The target is holo-[acyl-carrier-protein] synthase from a Planctomycetota bacterium.

Target sequence: MDFPRIEQMIERHGDRFVDRVFTAAEKQYAGSHRNSVEKYAGRFAAKEAILKLIGTGWRGRIGWTDIEVVNDPAGRPEVRLSGEVQQIAQRLRIRQISISITHTANFAIASAVALADSNEPERL

Starting nanobody, numbered sequentially along the chain: EVQLVESGGGQVETGGSLRLSCQASGSTSSILAMAWFRQRPGKEREFVATIFISSGSTTYGSSVKGRFTISRDNAKSTVYLQMNSLKPEDTAVYYCYALGVDSDSWGQGTQVTVSS

The two are predicted to dock like this:
């Protein structure tokens, strides 16, 4: 996620964008840092990675706040799923998701890897 | 609000190609991802392809991977679906979908018919 683009979306759409995409916990985390744009960009990039991972299970509307990025005490990012995103993950028999978030001066990149049961096809 | 208009559907022989277009209008700066879905006769709507606008990252349904390519032209607010090596089972109504900041939008659909 490019930092100028996330900043532009916040300026253009304000709380409507932030509330649509980020949970209260994610807003508190990003807002508690001087580099809040960088933290928002990282969480946004992680949500895109999860949506890409489960994209074969999409049936329509996807709630961005159904994907929550939290940090454990060691600062490692973790993903919590809820709502329709959780239902899609269950249908795909996903048991564990690991994410990685990397920042540069200008953008954030995230990747996601899932472990799923081998007796279930990922095809929908 | 975003409005989506699909075009490029029609009839083509097995093994042929078609290119679908989806032009977005309205609040296009709010679009985060665009996708193609299809509904085959007697089936539920199914995922075909997605492109994320900011990253350019793409994902494909398993039945079309390697044959279909999603792409975009941000200056025209348009996404494309290049469909190659078409099969009779690709016969469907193809829908454009936009995942936005404020709301989600669907096009009206375009018919693709693949004959033998």
């Amino acid at each position: 996620m490019d930092f100028p683009r996330i900043e532009q979306m916040i300026e253009r759409h304000g709380d409507r964008f932030v509330d649509r995409v980020f949970t209260a916990a994610e807003k508190q985390y990003a807002g508690s840092h001087r580099n809040s744009v960088e933290k928002y960009a990282g969480r946004f990039a992680a949500k895109e990675a999860i949506l890409k991972l489960i994209g074969t299970g999409w049936r329509g509307r996807i709630g961005w706040t159904d994907i929550e990025v939290v940090n454990d005490p060691a600062g490692r990012p973790e993903v919590r799923l809820s709502g329709e995103v959780q239902q899609i993950a269950q249908r795909l028999r996903i048991r564990q998701i690991s994410i990685s978030i990397t920042h540069t001066a200008n953008f954030a990149i995230a990747s996601a890897v899932a472990l799923a049961d081998s007796n279930e096809p990922e095809r929908l | 609000e975003v409005q989506l208009v699909e075009s490029g559907g029609g009839q083509v022989e097995t093994g042929g190609s078609l290119r679908l277009s989806c032009q977005a209008s309205g609040s296009t700066s709010s679009i985060l991802a665009m996708a193609w879905f299809r509904q085959r006769p007697g089936k539920e709507r199914e995922f075909v392809a997605t492109i994320f606008i900011s990253s350019g990252s793409t994902t494909y349904g398993s039945s079309v991977k390697g044959r279909f390519t999603i792409s975009r032209d941000n200056a025209k607010s348009t996404v494309y679906l290049q469909m190659n090596s078409l099969k009779p089972e690709d016969t469907a109504v193809y829908y454009c979908y936009a995942l936005g900041v404020d709301s989600d939008s669907w096009g009206q659909g375009t018919q693709v018919t693949v004959s033998s």

All structures and binding effects here are model predictions, and experiments might show something different.

The paired CDR3 mutations G100A and D102E seem to improve predicted binding. G100 only grazes target R20, whereas A100 hydrogen-bonds to it through the backbone. D102 forms a salt bridge with target R16, but the longer E102 merely brushes H13 and R16. Alanine may steady the loop, although neither mutation can be credited alone. Both are kept, and this variant becomes the incumbent, the best design so far.

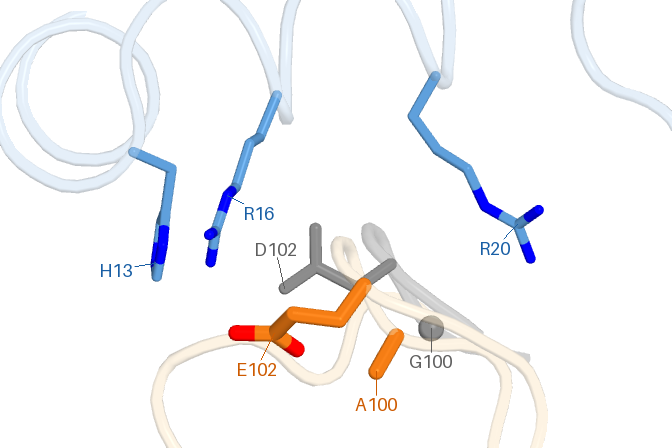
G100A and D102E near target H13, R16 and R20, with old side chains gray, new ones orange and target residues blue. Each close-up shows one of several predicted models, with close polar atoms joined by dashes; only those that persist from model to model count as bonds in the text.

With F52D and T59W in CDR2, predicted affinity probably sinks far below the incumbent's. F52 lies against target E48, L51, K52, W58 and W64, and T59 rests on K52. The variant cannot be placed reliably on the target. Putting a carboxylate beside hydrophobic residues and a glutamate is a plausible cause, but the bulky W59 may also contribute.

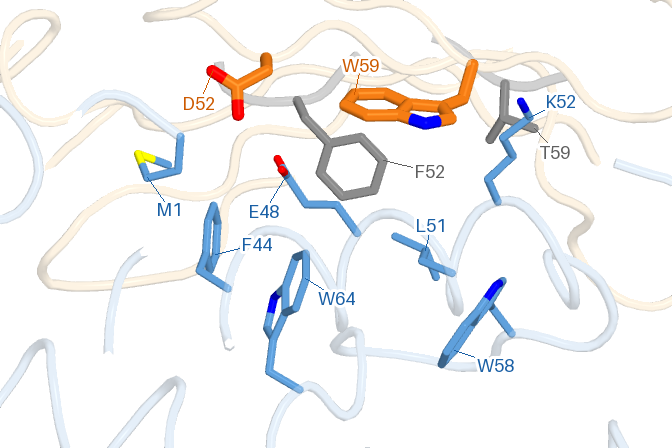
F52D and T59W with target M1, F44, E48, L51, K52, W58 and W64.

The binder carrying F52W and T59Q is predicted to underperform the incumbent by a wide margin. Again no dependable binding mode emerges. Tryptophan preserves aromatic character but may be too large for the space F52 fills; its effect cannot be separated from that of Q59.

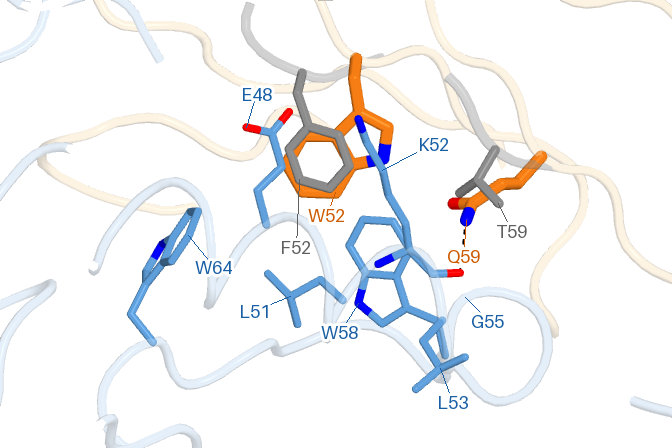
F52W and T59Q with target E48, L51, K52, L53, G55, W58 and W64.

For D104P in CDR3, computed binding suffers. D104 forms a salt bridge with target R20, while proline makes no lasting contact, and binder W106 loses touch with target G60. E102 gains a salt bridge to R16 and a backbone hydrogen bond to R20, apparently without compensating. Both the lost charge and proline's backbone constraint could matter.

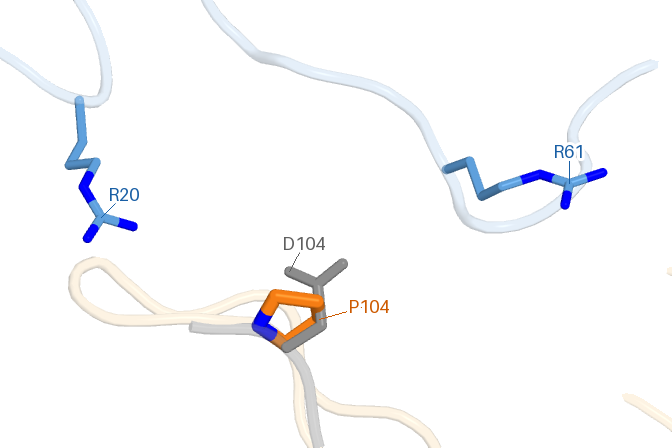
D104P with target R20 and R61.

The L99N mutation in CDR3 seems to help predicted binding. Leucine simply leans on target W64; asparagine hydrogen-bonds to W64 and also contacts I62. A small amide appears to satisfy a polar group that leucine cannot, even though binder F47 and T50 lose contact with target W58. N99 joins the incumbent.

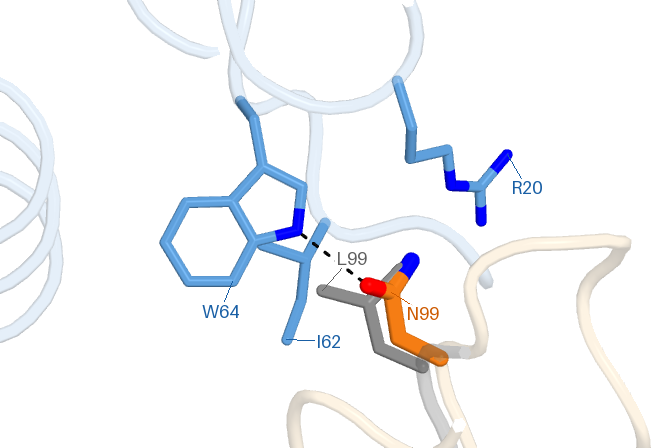
L99N with target R20, I62 and W64.

The S103A variant's predicted affinity probably stays level with the incumbent's. Serine and alanine both just skim target R20, which suggests that the hydroxyl at this CDR3 position contributes little. The incumbent keeps serine.

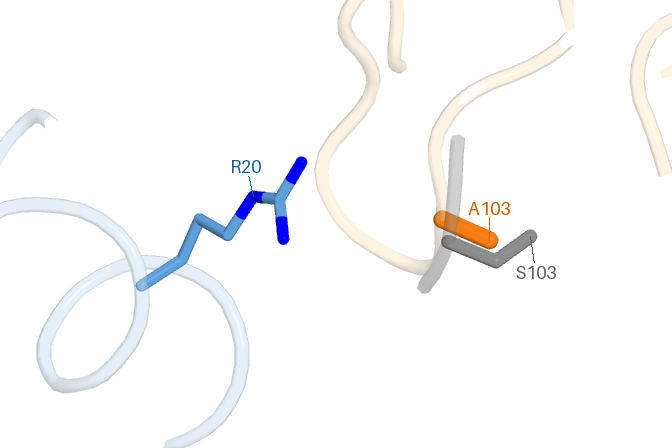
S103A beside target R20.

Carrying F52Y alone, the binder underperforms the incumbent in modelled binding. Tyrosine retains target E48, L51 and W64 and picks up W58, but loses K52. Binder T59 also gives up a hydrogen bond to the backbone of target K52. The added hydroxyl may force the ring and its neighbors into a poorer fit.

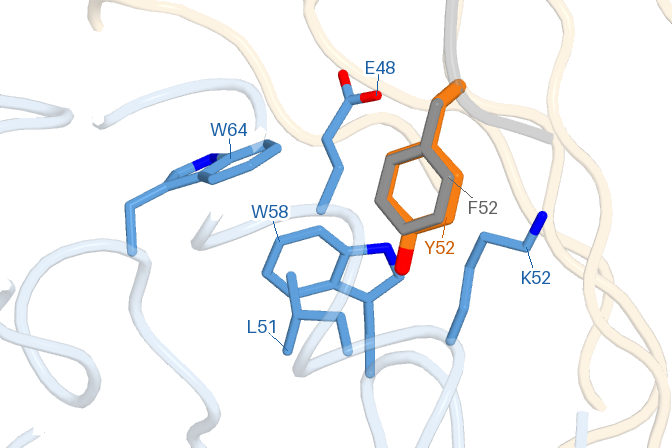
F52Y among target E48, L51, K52, W58 and W64.

With T50V in CDR2, predicted binding improves. Threonine hardly reaches target I62, whereas valine settles against W58, and binder F47 and F52 regain contact with that tryptophan. Exchanging a hydroxyl for a methyl at nearly constant size probably completes a hydrophobic cluster around the indole. V50 is carried forward in the new incumbent.

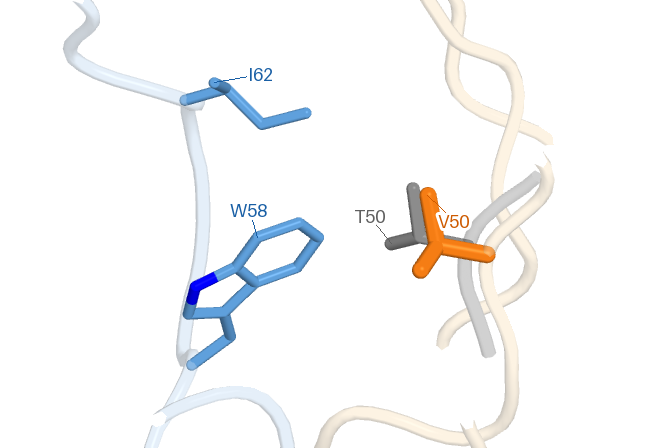
T50V with target W58 and I62.

The Y97D mutation in CDR3 seems to hurt computed binding. Y97 lies along target R61 and I62 and hydrogen-bonds to the I62 backbone; aspartate maintains none of this. Binder E44 also loses its salt bridge to target R59. Although the surface is rich in arginine, a short acid evidently cannot replace the ring's reach and packing.

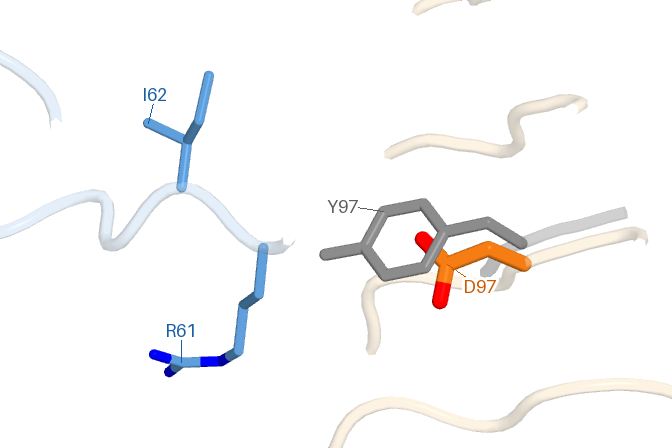
Y97D with target R61 and I62.

The V101I variant probably stays level with the incumbent in predicted affinity. Either side chain at this CDR3 position sits against target H13, R16 and F17. The extra carbon fits but finds no new partner, and valine stays.

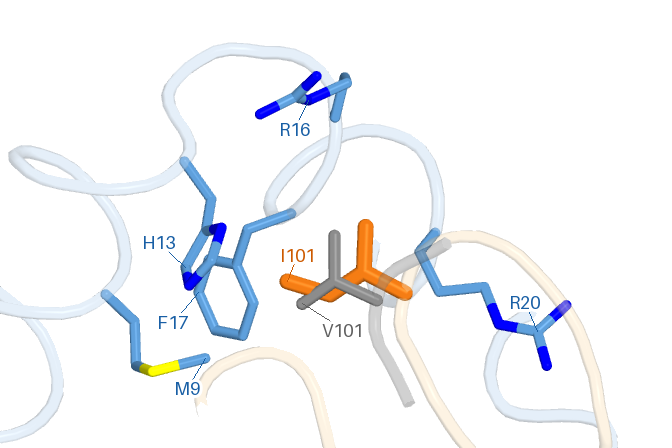
V101I with target M9, H13, R16, F17 and R20.

A binder with M34T in CDR1 is predicted to match the incumbent. Neither methionine nor threonine engages the target consistently, in keeping with a position that usually faces the nanobody core. The mutation is not retained.

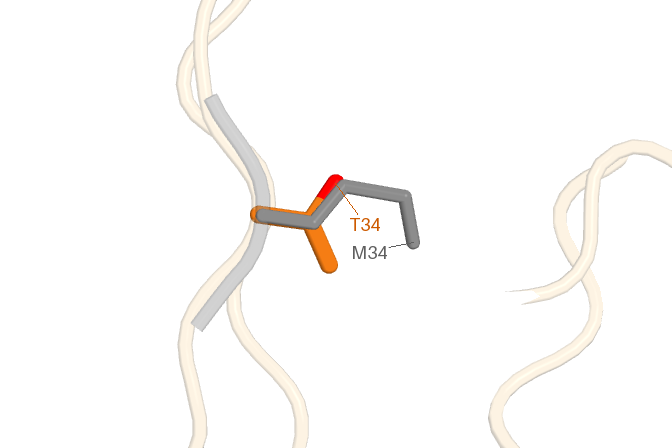
M34T, with no target residue close enough to be drawn.

For S54R in CDR2, modelled binding is essentially unaffected. Serine contacts target M1 and R5 and hydrogen-bonds to R5. Arginine contacts M1 and M9 and bonds to R5 through its backbone, while binder R72 comes close to the like-charged R5. Gains and losses may cancel, and serine remains.

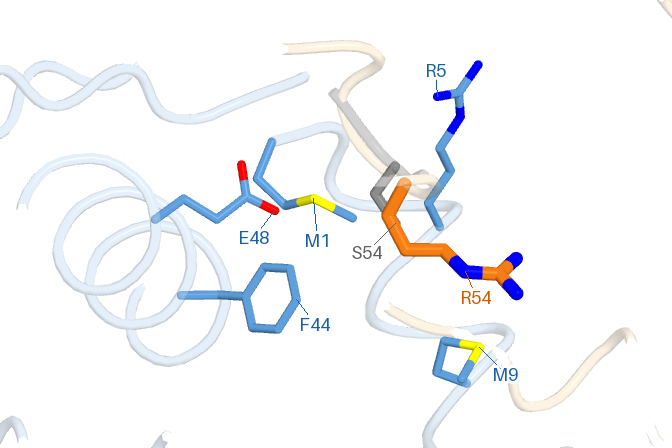
S54R with target M1, R5, M9, F44 and E48.

Together, F52G and D104Y seem to hurt predicted binding severely. Glycine leaves the phenylalanine's site empty, with only a glancing approach to target E48, and binder S57 loses its hydrogen bond to target K52. Y104 rests on target R61 in place of the salt bridge to R20. Either loss could be costly, and their shares are unresolved.

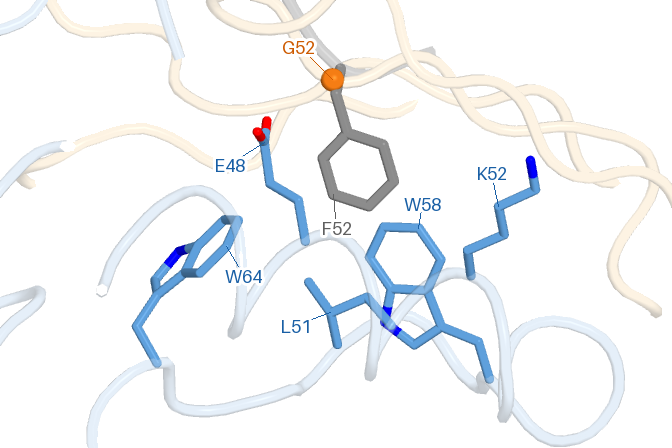
F52G with target E48, L51, K52, W58 and W64.

The S103Q variant's computed affinity probably holds at the incumbent's level. Despite its length, glutamine makes only the marginal contact with target R20 that serine does. As with alanine, this side chain appears peripheral, and the incumbent stands.

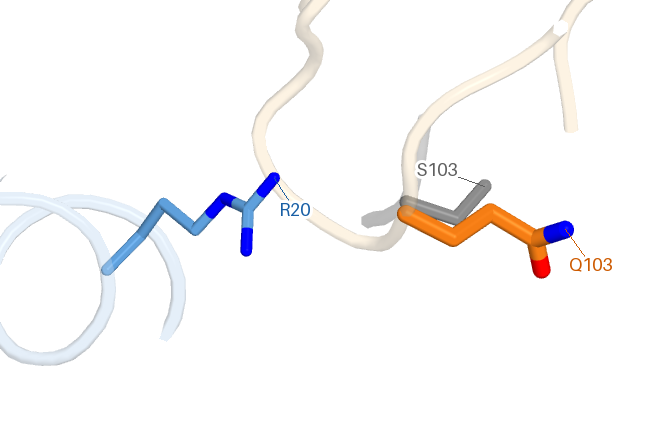
S103Q beside target R20.

With F52L, the binder is expected to bind less well than the incumbent. Leucine keeps target E48 but loses L51, K52, W58 and W64, and binder S57 no longer hydrogen-bonds to target K52. Hydrophobicity alone seems insufficient: taken with the tyrosine result, this points to a site that suits the particular shape of a phenyl ring.

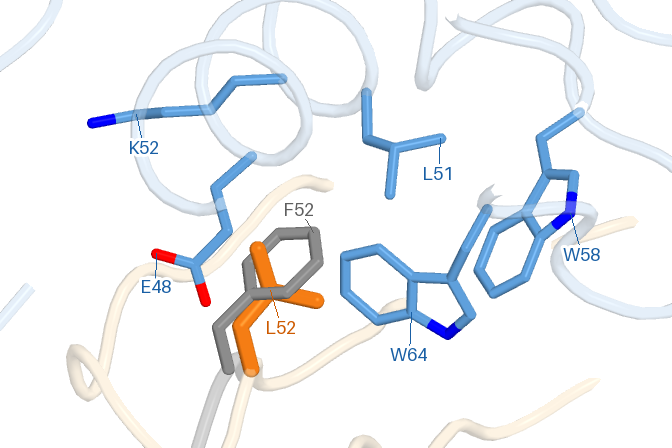
F52L among target E48, L51, K52, W58 and W64.

In the case of N99M, predicted binding suffers. In the incumbent, N99 hydrogen-bonds to both target W64 and the I62 backbone. Methionine, like the original leucine, only lies against W64, and binder Y97 loses its hold on target R61 and I62. The small polar residue probably helps to position its neighbor as well as making its own bonds.

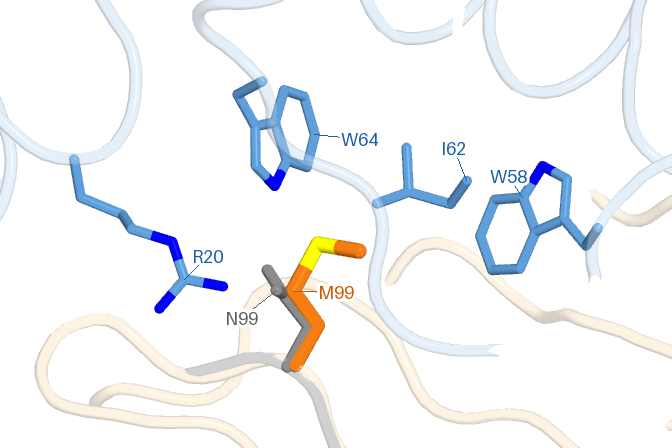
N99M with target R20, W58, I62 and W64.

Combining M34T and V101I seems to do nothing for predicted binding. T34 stays clear of the target, and I101 meets the same target H13, R16 and F17 as valine. These individually neutral mutations remain neutral together and are left behind.

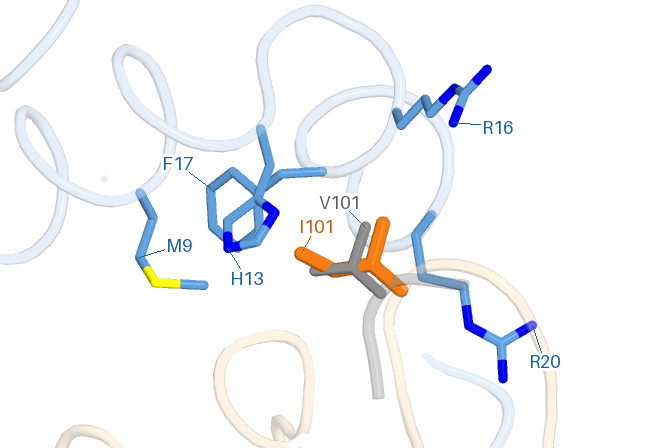
V101I with target M9, H13, R16, F17 and R20.

With M34T and I53S, predicted affinity probably remains level with the incumbent's. Position 34 again makes no contact, and serine at CDR2 position 53 gives up only isoleucine's faint touch on target R5. Neither side chain appears important to the interface, and neither mutation is adopted.

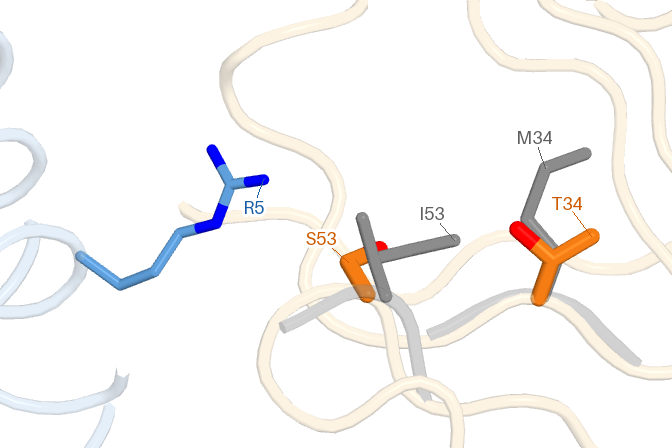
I53S and M34T, with target R5.

The binder carrying T59D matches the incumbent in computed binding. Aspartate rests against target K52 as threonine does, without forming a salt bridge. Placing opposite charges near each other evidently does not guarantee a gain, and threonine is retained.

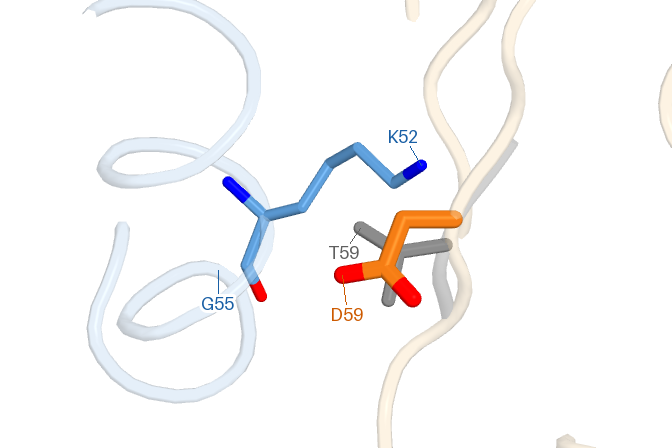
T59D with target K52 and G55.

The best design overall is the variant that introduced T50V, which also carries L99N, G100A and D102E. It is predicted to bind far better than the starting nanobody, with moderate confidence in the modelled interface.

Final sequence: EVQLVESGGGQVETGGSLRLSCQASGSTSSILAMAWFRQRPGKEREFVAVIFISSGSTTYGSSVKGRFTISRDNAKSTVYLQMNSLKPEDTAVYYCYANAVESDSWGQGTQVTVSS

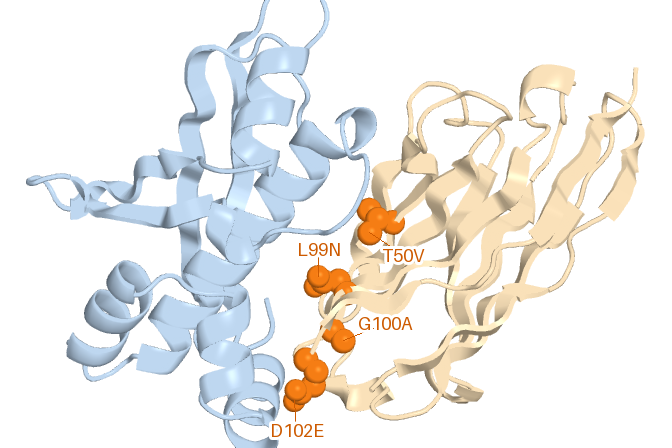
The final complex, with the target pale blue, the binder pale orange and side chains that differ from the start as orange spheres.

The predictions favor a binder that covers the target's hydrophobic patch at L51, W58 and W64 with closely fitting side chains. Phenylalanine is the best residue tried at binder position 52, and valine at 50 joins framework F37 and F47 around target W58. Beside this patch, the target's I62 backbone and W64 side chain offer hydrogen bonds, met by tyrosine at binder position 97 and asparagine at 99.

The target's arginines are matched by acids in the final model: binder D104 pairs with R20, E102 with R16 and framework E44 with R59, though only position 104 was changed in isolation. Binder A100 adds a backbone bond to target R20, and valine or isoleucine at 101 suits the surface formed by target H13, R16 and F17.

The predictions argue against changing the ring at binder position 52, placing leucine or methionine at 99, shortening 97 to an acid, or putting proline at 104. Binder positions 34, 53, 54 and 103 tolerate the substitutions tried, as 59 tolerates aspartate, but none of these changes brings a predicted gain.